Interviewer: A tryptophan sits just ahead of the active-site cysteines of our target, a thioredoxin from Flavobacteriaceae, and an 80-residue minibinder is modelled against it.

The target sequence: MTKFEALIQSDQFVLVDFFATWCGPCQMQAPVLEEVKATLKDEITIIKIDVDKNQALTAQYSTQYNMRGVPTLMLFRQGKLLWKQSGYTDKQTLLYQFDQFKNKY

The starting binder: EREERLRFLEEKRREFEEAYERNGRKEKYEPYYYEFSFYYRLIEYLIRTDPDDPEKERRYEELLRRLLRAMRRFLRKLRQ

Backbone model:
């Protein structure tokens, strides 16, 4: 079991950012995620996955979870995909979505 | 088979990129370019590395369908 798989299976809320260096909106997403982490601190773990450096994982997740491109954010807890968002997602939207799922799961 | 798959994939890449360049690489077409590029790179990975993955043929077929759909959506958008 990889460190990534162990985190996804854990009791932590894990937000995964699938990104690519050739993707303009991905560059805009990075500072937003830093702000989200600063706000939520230990409530969330954020992992960034470069799709060109993690092609096996990306192929698996693209077919399994219908990921159509980058950036794509996926929120996991205990091995379950709780939320998925394609494209740039601003801070307010991310915090709202997290609060909704934190209170239900 | 591998070489035939790579030739087909490269043909589609050239077709997409030529159309994109010919239409000025406009911002409104960038989402189609990013989607196509995403699938292209994954399909190329599957073909070139032939990973030890029991699902690799299914992933290849699905990703190829998505690549071709992305291209058709782009070409249709160019006609608008």
């Amino acid at each position: 079991m990889t460190k990534f798989e162990a985190l996804i299976q854990s009791d932590q809320f894990v937000l995964v950012d699938f990104f690519a260096t050739w993707c303009g909106p991905c560059q805009m997403q990075a500072p937003v995620l830093e702000e989200v982490k600063a706000t939520l601190k230990d409530e969330i773990t954020i992992i960034k996955i470069d799709v060109d450096k993690n092609q096996a994982l990306t192929a698996q997740y693209s077919t399994q979870y219908n990921m159509r491109g980058v950036p794509t954010l996926m929120l996991f807890r205990q091995g379950k995909l709780l939320w998925k968002q394609s494209g740039y997602t601003d801070k307010q939207t991310l915090l709202y979505q997290f609060d909704q799922f934190k209170n239900k799961y | 088979e591998r070489e035939e798959r790579l030739r087909f994939l490269e043909e589609k890449r050239r077709e997409f990129e030529e159309a994109y360049e010919r239409n000025g690489r406009k911002e409104k077409y960038e989402p189609y370019y990013y989607e196509f590029s995403f699938y292209y790179r994954l399909i190329e990975y599957l073909i070139r590395t032939d990973p030890d993955d029991p699902e690799k043929e299914r992933r290849y077929e699905e990703l190829l369908r998505r690549l071709l759909r992305a291209m058709r959506r782009f070409l249709r958008k160019l006609r608008q």

How do they meet?

Designer: The binder's second helix lies across that tryptophan, Trp22, and the target's stretch from Asp52 to Val70. Its third helix lies by the target's Thr63. Every structure and binding effect here is computed, and none is measured. Each variant is made from the best design so far and compared with it.

Interviewer: What happens with Phe38 to Tyr and Arg59 to Lys?

Designer: Phe38, on the second helix, nestles among the target's Thr58, Ser62 and Met67 to Val70 loop. Arg59, on the third, touches the target's Ala59 and Gln60 and hydrogen-bonds to Thr63. The variant is expected to be a much weaker binder. Tyrosine hydrogen-bonds to Ser62, while lysine only rests against Thr63. Burying a hydroxyl may be costly, but either edit could be responsible.

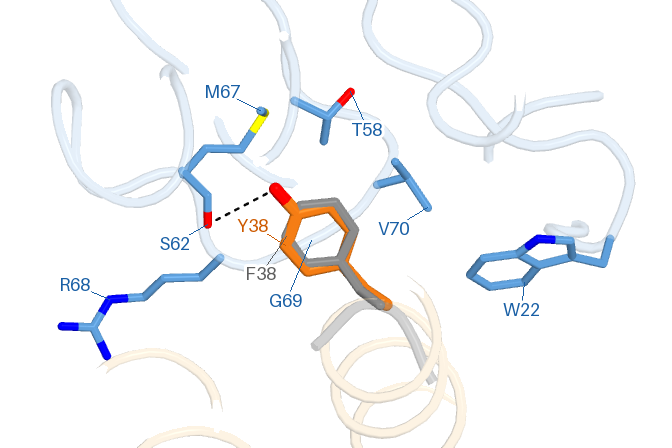
Phe38 to Tyr, with the old side chain gray, the new one orange, and target residues including Thr58, Ser62 and Met67 blue. In every panel, a dashed line is a polar contact in that particular model; only those that persist from model to model count as bonds in the text.

Interviewer: And Tyr45 to Trp?

Designer: Tyr45, on the second helix, lies against the target's Gln55 and Ala56. The edit is predicted to be strongly deleterious. The binder has no reliable placement, so contacts cannot tell us why.

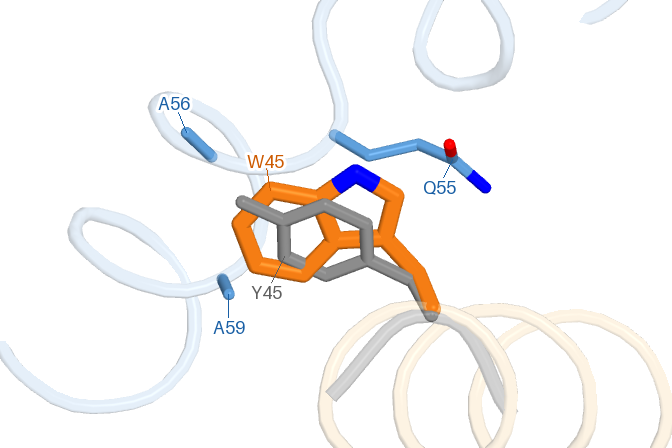
Tyr45 to Trp, overlaid on the earlier pose, beside target Gln55, Ala56 and Ala59.

Interviewer: What about Leu63 to Thr with Arg66 to Ile, on the third helix?

Designer: Leu63 touches the target's Thr63, and Arg66 hydrogen-bonds to the target's Ser62, Asn66 and Met67 backbone. A much weaker binder is expected. The new threonine only grazes the target and isoleucine makes no lasting contact. Binder Tyr39 picks up a bond to the Met67 backbone, but that probably cannot replace the lost bonds and packing.

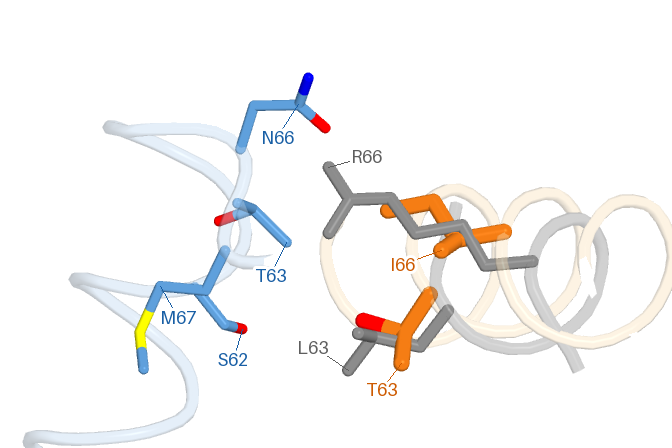
Arg66 to Ile and Leu63 to Thr, with target Ser62, Thr63, Asn66 and Met67.

Interviewer: How does Tyr45 to Pro fare?

Designer: It removes the ring lying on the target's Gln55 and Ala56, and is predicted to be neutral, so tyrosine stays. Proline still touches Gln55, and binder Arg41 gains a backbone hydrogen bond with that residue, while some packing around the target's Trp22 to Pro25 disappears. Proline usually strains a helix, but here gains and losses may cancel.

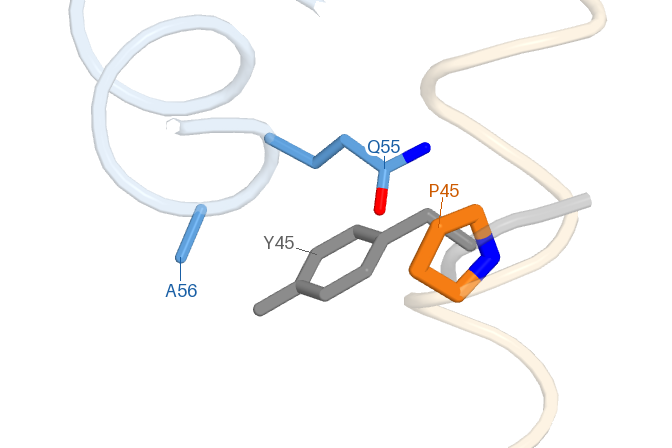
Tyr45 to Pro, beside target Gln55 and Ala56.

Interviewer: And Tyr45 to Ile?

Designer: Replacing that same ring against the target's Gln55 and Ala56 is predicted to be strongly deleterious. No dependable pose emerges. Loss of the ring alone cannot explain it, since proline is tolerated.

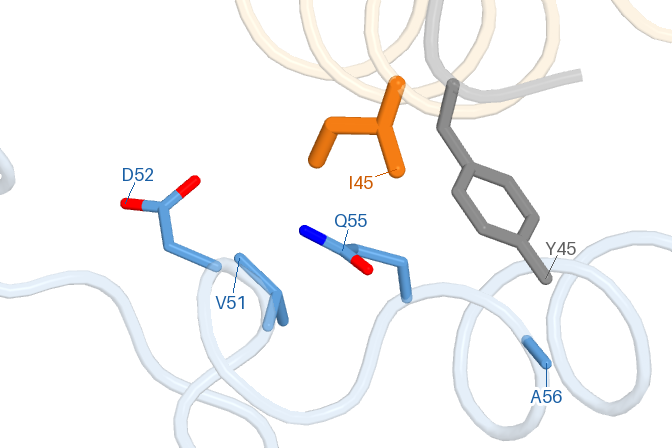
Tyr45 to Ile, with target Val51, Asp52, Gln55 and Ala56.

Interviewer: What of Phe38 to Asn with Tyr39 to Leu?

Designer: Phe38 sits between the target's helix and loop, and Tyr39 leans on the target's Arg68. This is expected to be a far weaker binder. Its position is uncertain; losing neighbouring aromatic rings plausibly removes an anchor, though the edits cannot be separated.

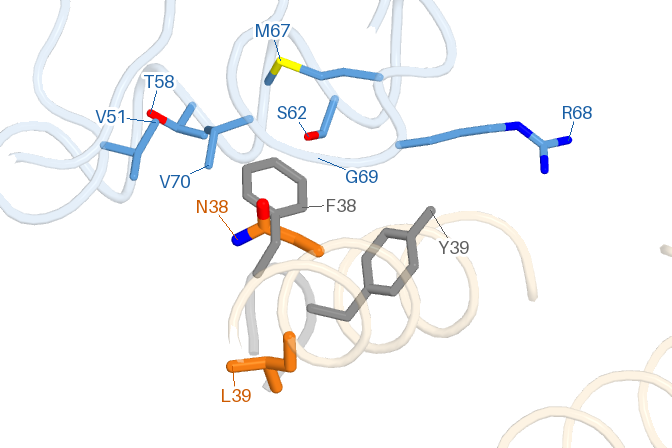
Phe38 to Asn and Tyr39 to Leu, with target Thr58, Ser62 and Met67 to Val70.

Interviewer: What does Glu35 to Tyr do?

Designer: Glu35, on the second helix, forms a salt bridge with the target's Arg68. The edit is predicted to be strongly deleterious. There is no trustworthy pose to inspect, though a bulky ring may fit poorly beside that loop.

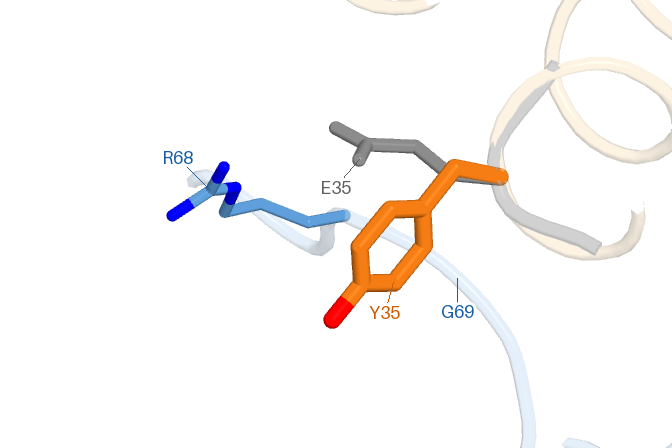
Glu35 to Tyr, beside target Arg68 and Gly69.

Interviewer: And Glu35 to Gln?

Designer: It gives up the same salt bridge with the target's Arg68. The variant is expected to be a stronger binder and becomes the best design so far. Glutamine hydrogen-bonds to the Arg68 backbone. Its amide has glutamate's reach but can also donate a hydrogen bond, which may suit this loop better than a charge does.

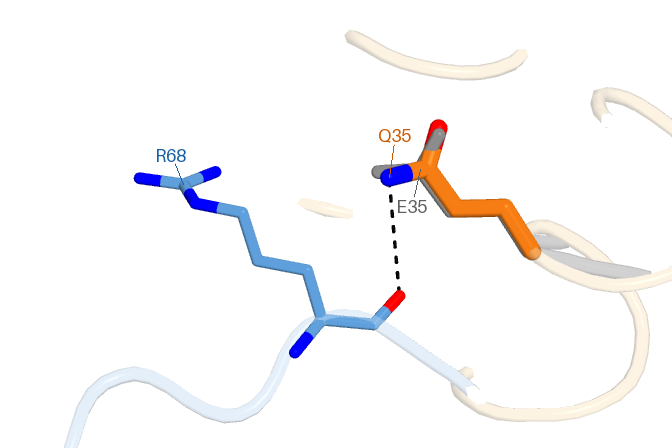
Glu35 to Gln, beside target Arg68.

Interviewer: With Gln35 carried forward, what about Arg41 to Trp and Leu63 to Gln?

Designer: Arg41, on the second helix, lies against the target's Trp22 and forms a salt bridge with its Asp52; Leu63 touches the target's Thr63. Together the edits are predicted to be strongly deleterious. The binder shifts. Its new tryptophan meets the target's Val51, Gln55 and Thr58 and hydrogen-bonds to Asp52, while glutamine bonds to the target's Ser62. Binder Tyr34 leaves Trp22, so the new contacts may come at the expense of better ones.

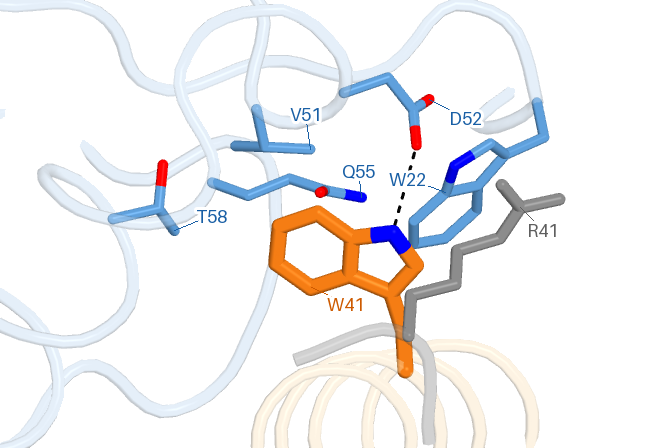
Arg41 to Trp, with target Trp22, Val51, Asp52, Gln55 and Thr58.

Interviewer: How about Tyr34 to Ser with Tyr39 to Ile?

Designer: Tyr34, on the second helix, covers the target's Trp22, Cys23 and Pro25 and bonds to its Gly24 backbone. Tyr39 rests on the target's Arg68. A much weaker binder is expected. Serine hardly reaches the target, isoleucine holds no stable contact, and Gln35 loses its backbone bond. The smaller side chains probably cannot span the gap.

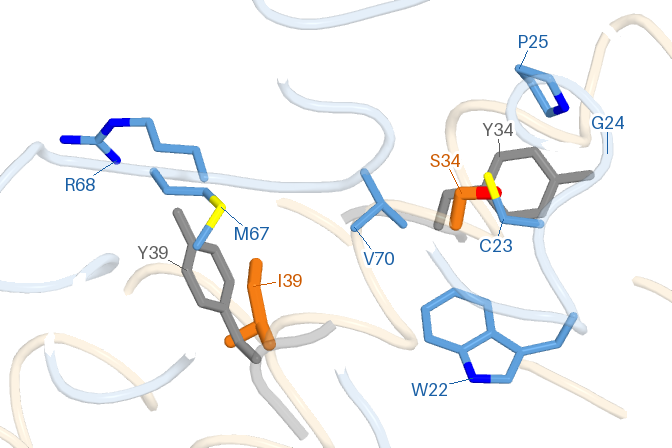
Tyr34 to Ser and Tyr39 to Ile, with target Trp22 to Pro25 and Arg68.

Interviewer: And Tyr34 to Phe with Gln35 to Met?

Designer: Both old residues hydrogen-bond to the target's backbone, Tyr34 at Gly24 and Gln35 at Arg68. The pair is predicted to be strongly deleterious. Phenylalanine keeps the ring contacts and methionine lies against Arg68, but both bonds vanish. That suggests packing cannot substitute for at least one of these polar groups.

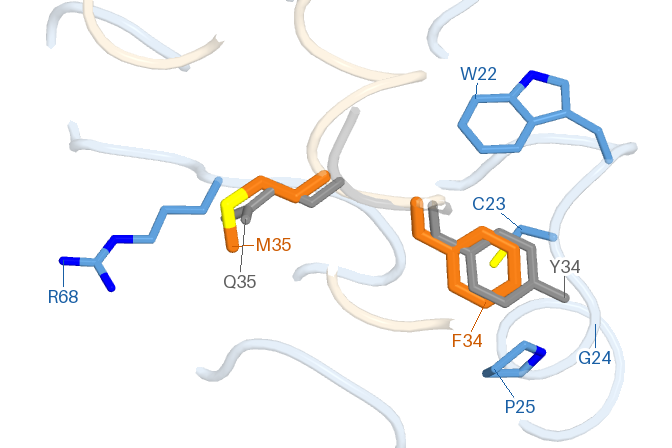
Tyr34 to Phe and Gln35 to Met, with target Trp22 to Pro25 and Arg68.

Interviewer: What comes of Arg59 to Gln with Glu62 to Ile?

Designer: On the third helix, Arg59 touches the target's Ala59 and Gln60 and bonds to its Thr63, which Glu62 also touches. This is expected to be a stronger binder, and both edits join the best design so far. Glutamine lies against Ala59 and Thr63, isoleucine against Thr63, and binder Leu46 now reaches Ala59. Uncharged side chains may better suit the methyl groups of this patch, though neither edit can take the credit alone.

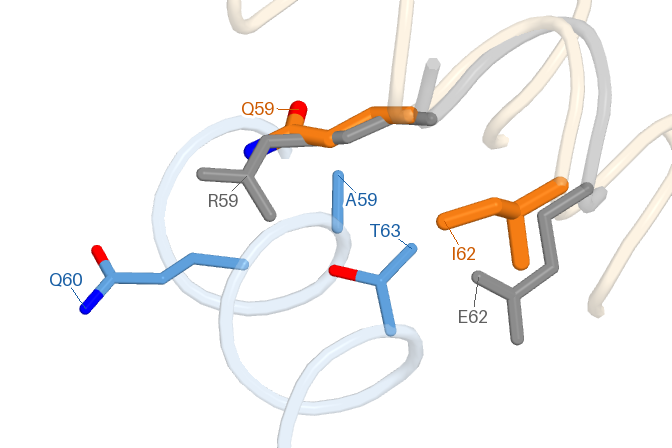
Arg59 to Gln and Glu62 to Ile, with target Ala59, Gln60 and Thr63.

Interviewer: From there, what does Leu42 to Tyr do?

Designer: Leu42, on the second helix, fits against the target's Gln55, Thr58 and Ala59. The edit is predicted to be strongly deleterious. Tyrosine leaves Ala59 and hydrogen-bonds to the target's Asp52 and Val51 backbone. Meanwhile binder Tyr34, Gln35 and Ser37 lose contacts, so accommodating the longer side chain probably disturbs the rest of the helix.

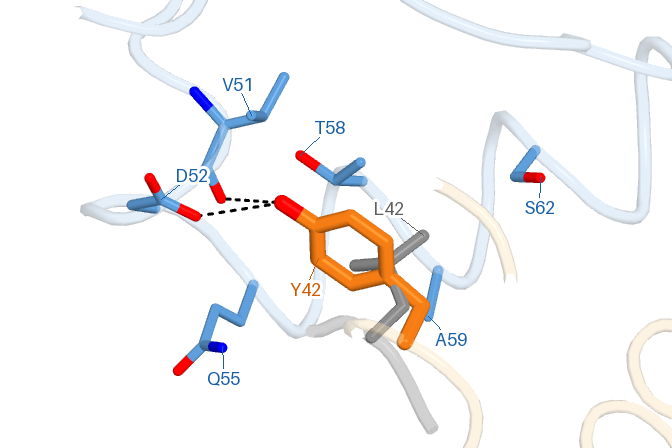
Leu42 to Tyr, with target Val51, Asp52, Gln55, Thr58 and Ala59.

Interviewer: And Gln35 to Glu with Gln59 to Leu?

Designer: Gln35 bonds to the target's Arg68 backbone, and Gln59 touches its Ala59 and Thr63. The variant is expected to be a weaker binder. The salt bridge returns and leucine adds contact with the target's Gln60, but binder Arg66 loses its bond to target Asn66. This fits the earlier preference for glutamine at 35, although leucine's share is unknown.

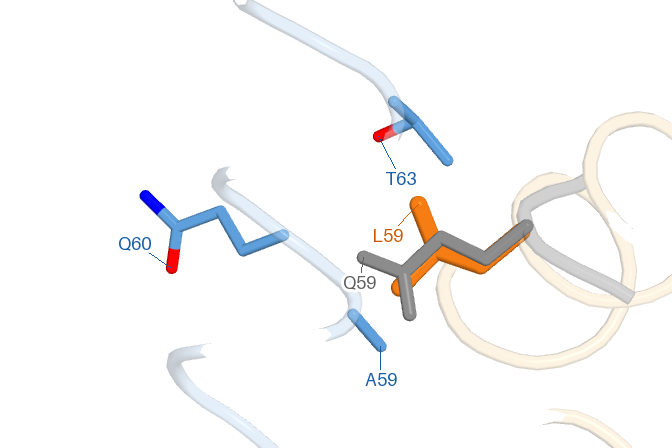
Gln59 to Leu, with target Ala59, Gln60 and Thr63.

Interviewer: What about Tyr45 to Phe?

Designer: Tyr45 still rests on the target's Gln55 and Ala56. The edit is predicted to be neutral and is not kept. Phenylalanine makes the same contacts, suggesting that the hydroxyl adds little.

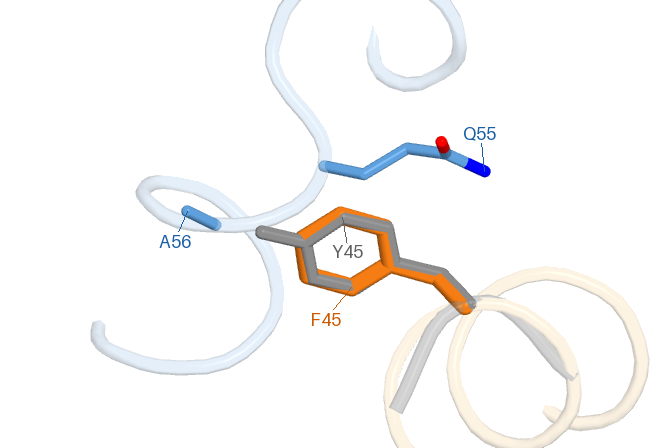
Tyr45 to Phe, beside target Gln55 and Ala56.

Interviewer: How does Phe38 to Gln turn out?

Designer: Phe38 fills the space between the target's Thr58, Ser62 and Met67 to Val70 loop. A far weaker binder is expected. Glutamine bonds to the Val70 backbone in a shifted pose, and binder Gln35, Tyr39 and Leu46 lose contacts. As a lone edit, it suggests that the nonpolar ring helps seat the whole helix.

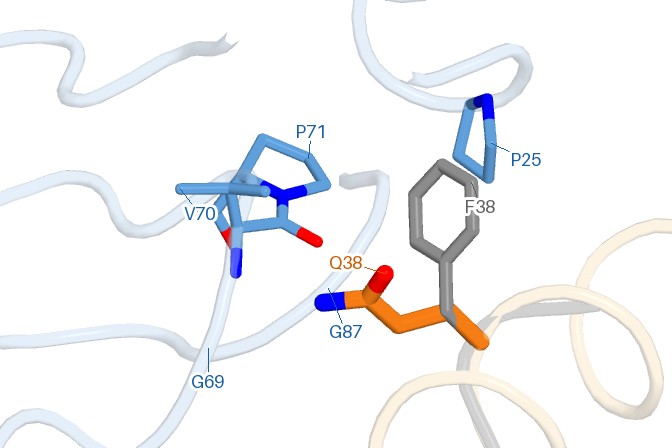
Phe38 to Gln, with the old binder overlaid on the new pose, near target Pro25, Gly69, Val70 and Pro71.

Interviewer: And Ser37 to Glu?

Designer: Ser37, on the second helix, touches the target's Trp22. This is predicted to be neutral, so serine remains. Glutamate touches Trp22 too, and its charge apparently finds no partner on the target.

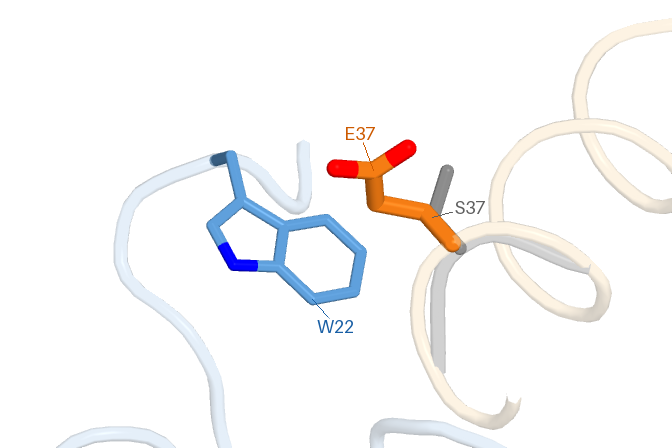
Ser37 to Glu, beside target Trp22.

Interviewer: What happens with Leu42 to Tyr and Leu63 to Phe?

Designer: Leu42 meets the target's Gln55, Thr58 and Ala59, and Leu63 its Ala59 and Thr63. The combination is predicted to be strongly deleterious. The binder cannot be placed reliably. Tyrosine at 42 may be enough to explain this, and phenylalanine offers no evident rescue.

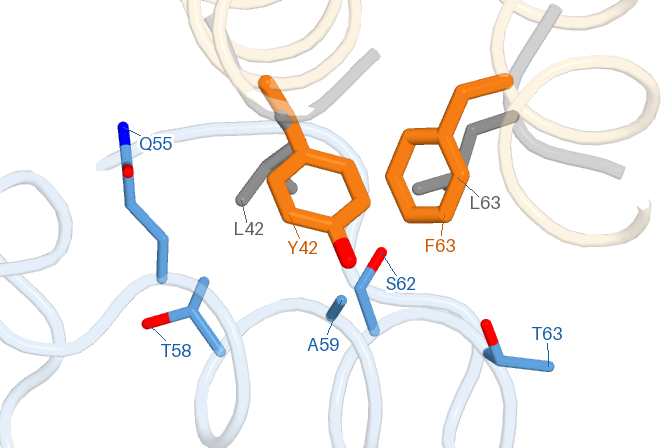
Leu42 to Tyr and Leu63 to Phe, with target Gln55, Thr58, Ala59, Ser62 and Thr63.

Interviewer: Which design is best overall?

Designer: The one carrying Glu35 to Gln, Arg59 to Gln and Glu62 to Ile. It is expected to be a much stronger binder than the starting design, and its interface is predicted with confidence.

Its sequence: EREERLRFLEEKRREFEEAYERNGRKEKYEPYYYQFSFYYRLIEYLIRTDPDDPEKERQYEILLRRLLRAMRRFLRKLRQ

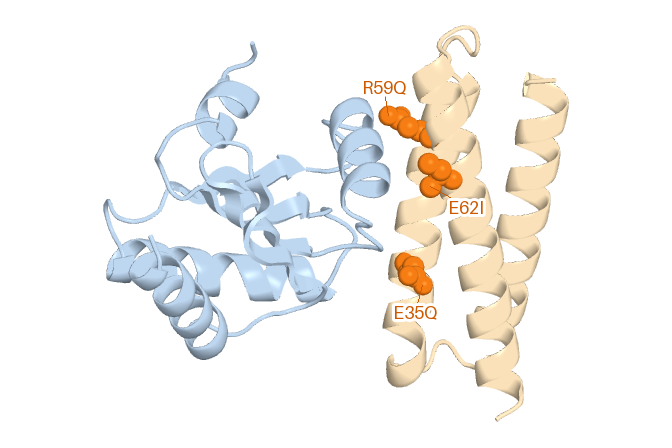
The final complex, with the target pale blue, the binder pale orange, and side chains that differ from the start as orange spheres.

Interviewer: So what does this target want from a binder?

Designer: The predictions favor a nonpolar centre on the second helix: phenylalanine at 38 between the target's helix and loop, and leucine at 42 against its Thr58 and Ala59. Beside these they favor glutamine at 35, bonding to the target's Arg68 backbone.

The evidence elsewhere comes largely from paired edits and is less specific. It favors keeping the binder's Tyr34 over the target's Trp22 and Pro25, Tyr39 on the target's Arg68, Arg41 paired with the target's Asp52, and Arg66 bonding to the target's Ser62 and Asn66. Around the target's Ala59 and Thr63, it favors the binder's uncharged Gln59, Ile62 and Leu63.

Binder position 37 accepts serine or glutamate. Position 45 accepts tyrosine, phenylalanine or proline but not tryptophan or isoleucine, a pattern the contacts leave unexplained. The predictions argue against polar groups at 38, tyrosine at 35 or 42, and new hydrogen bonds gained by disturbing the contacts around the target's Trp22 and Arg68.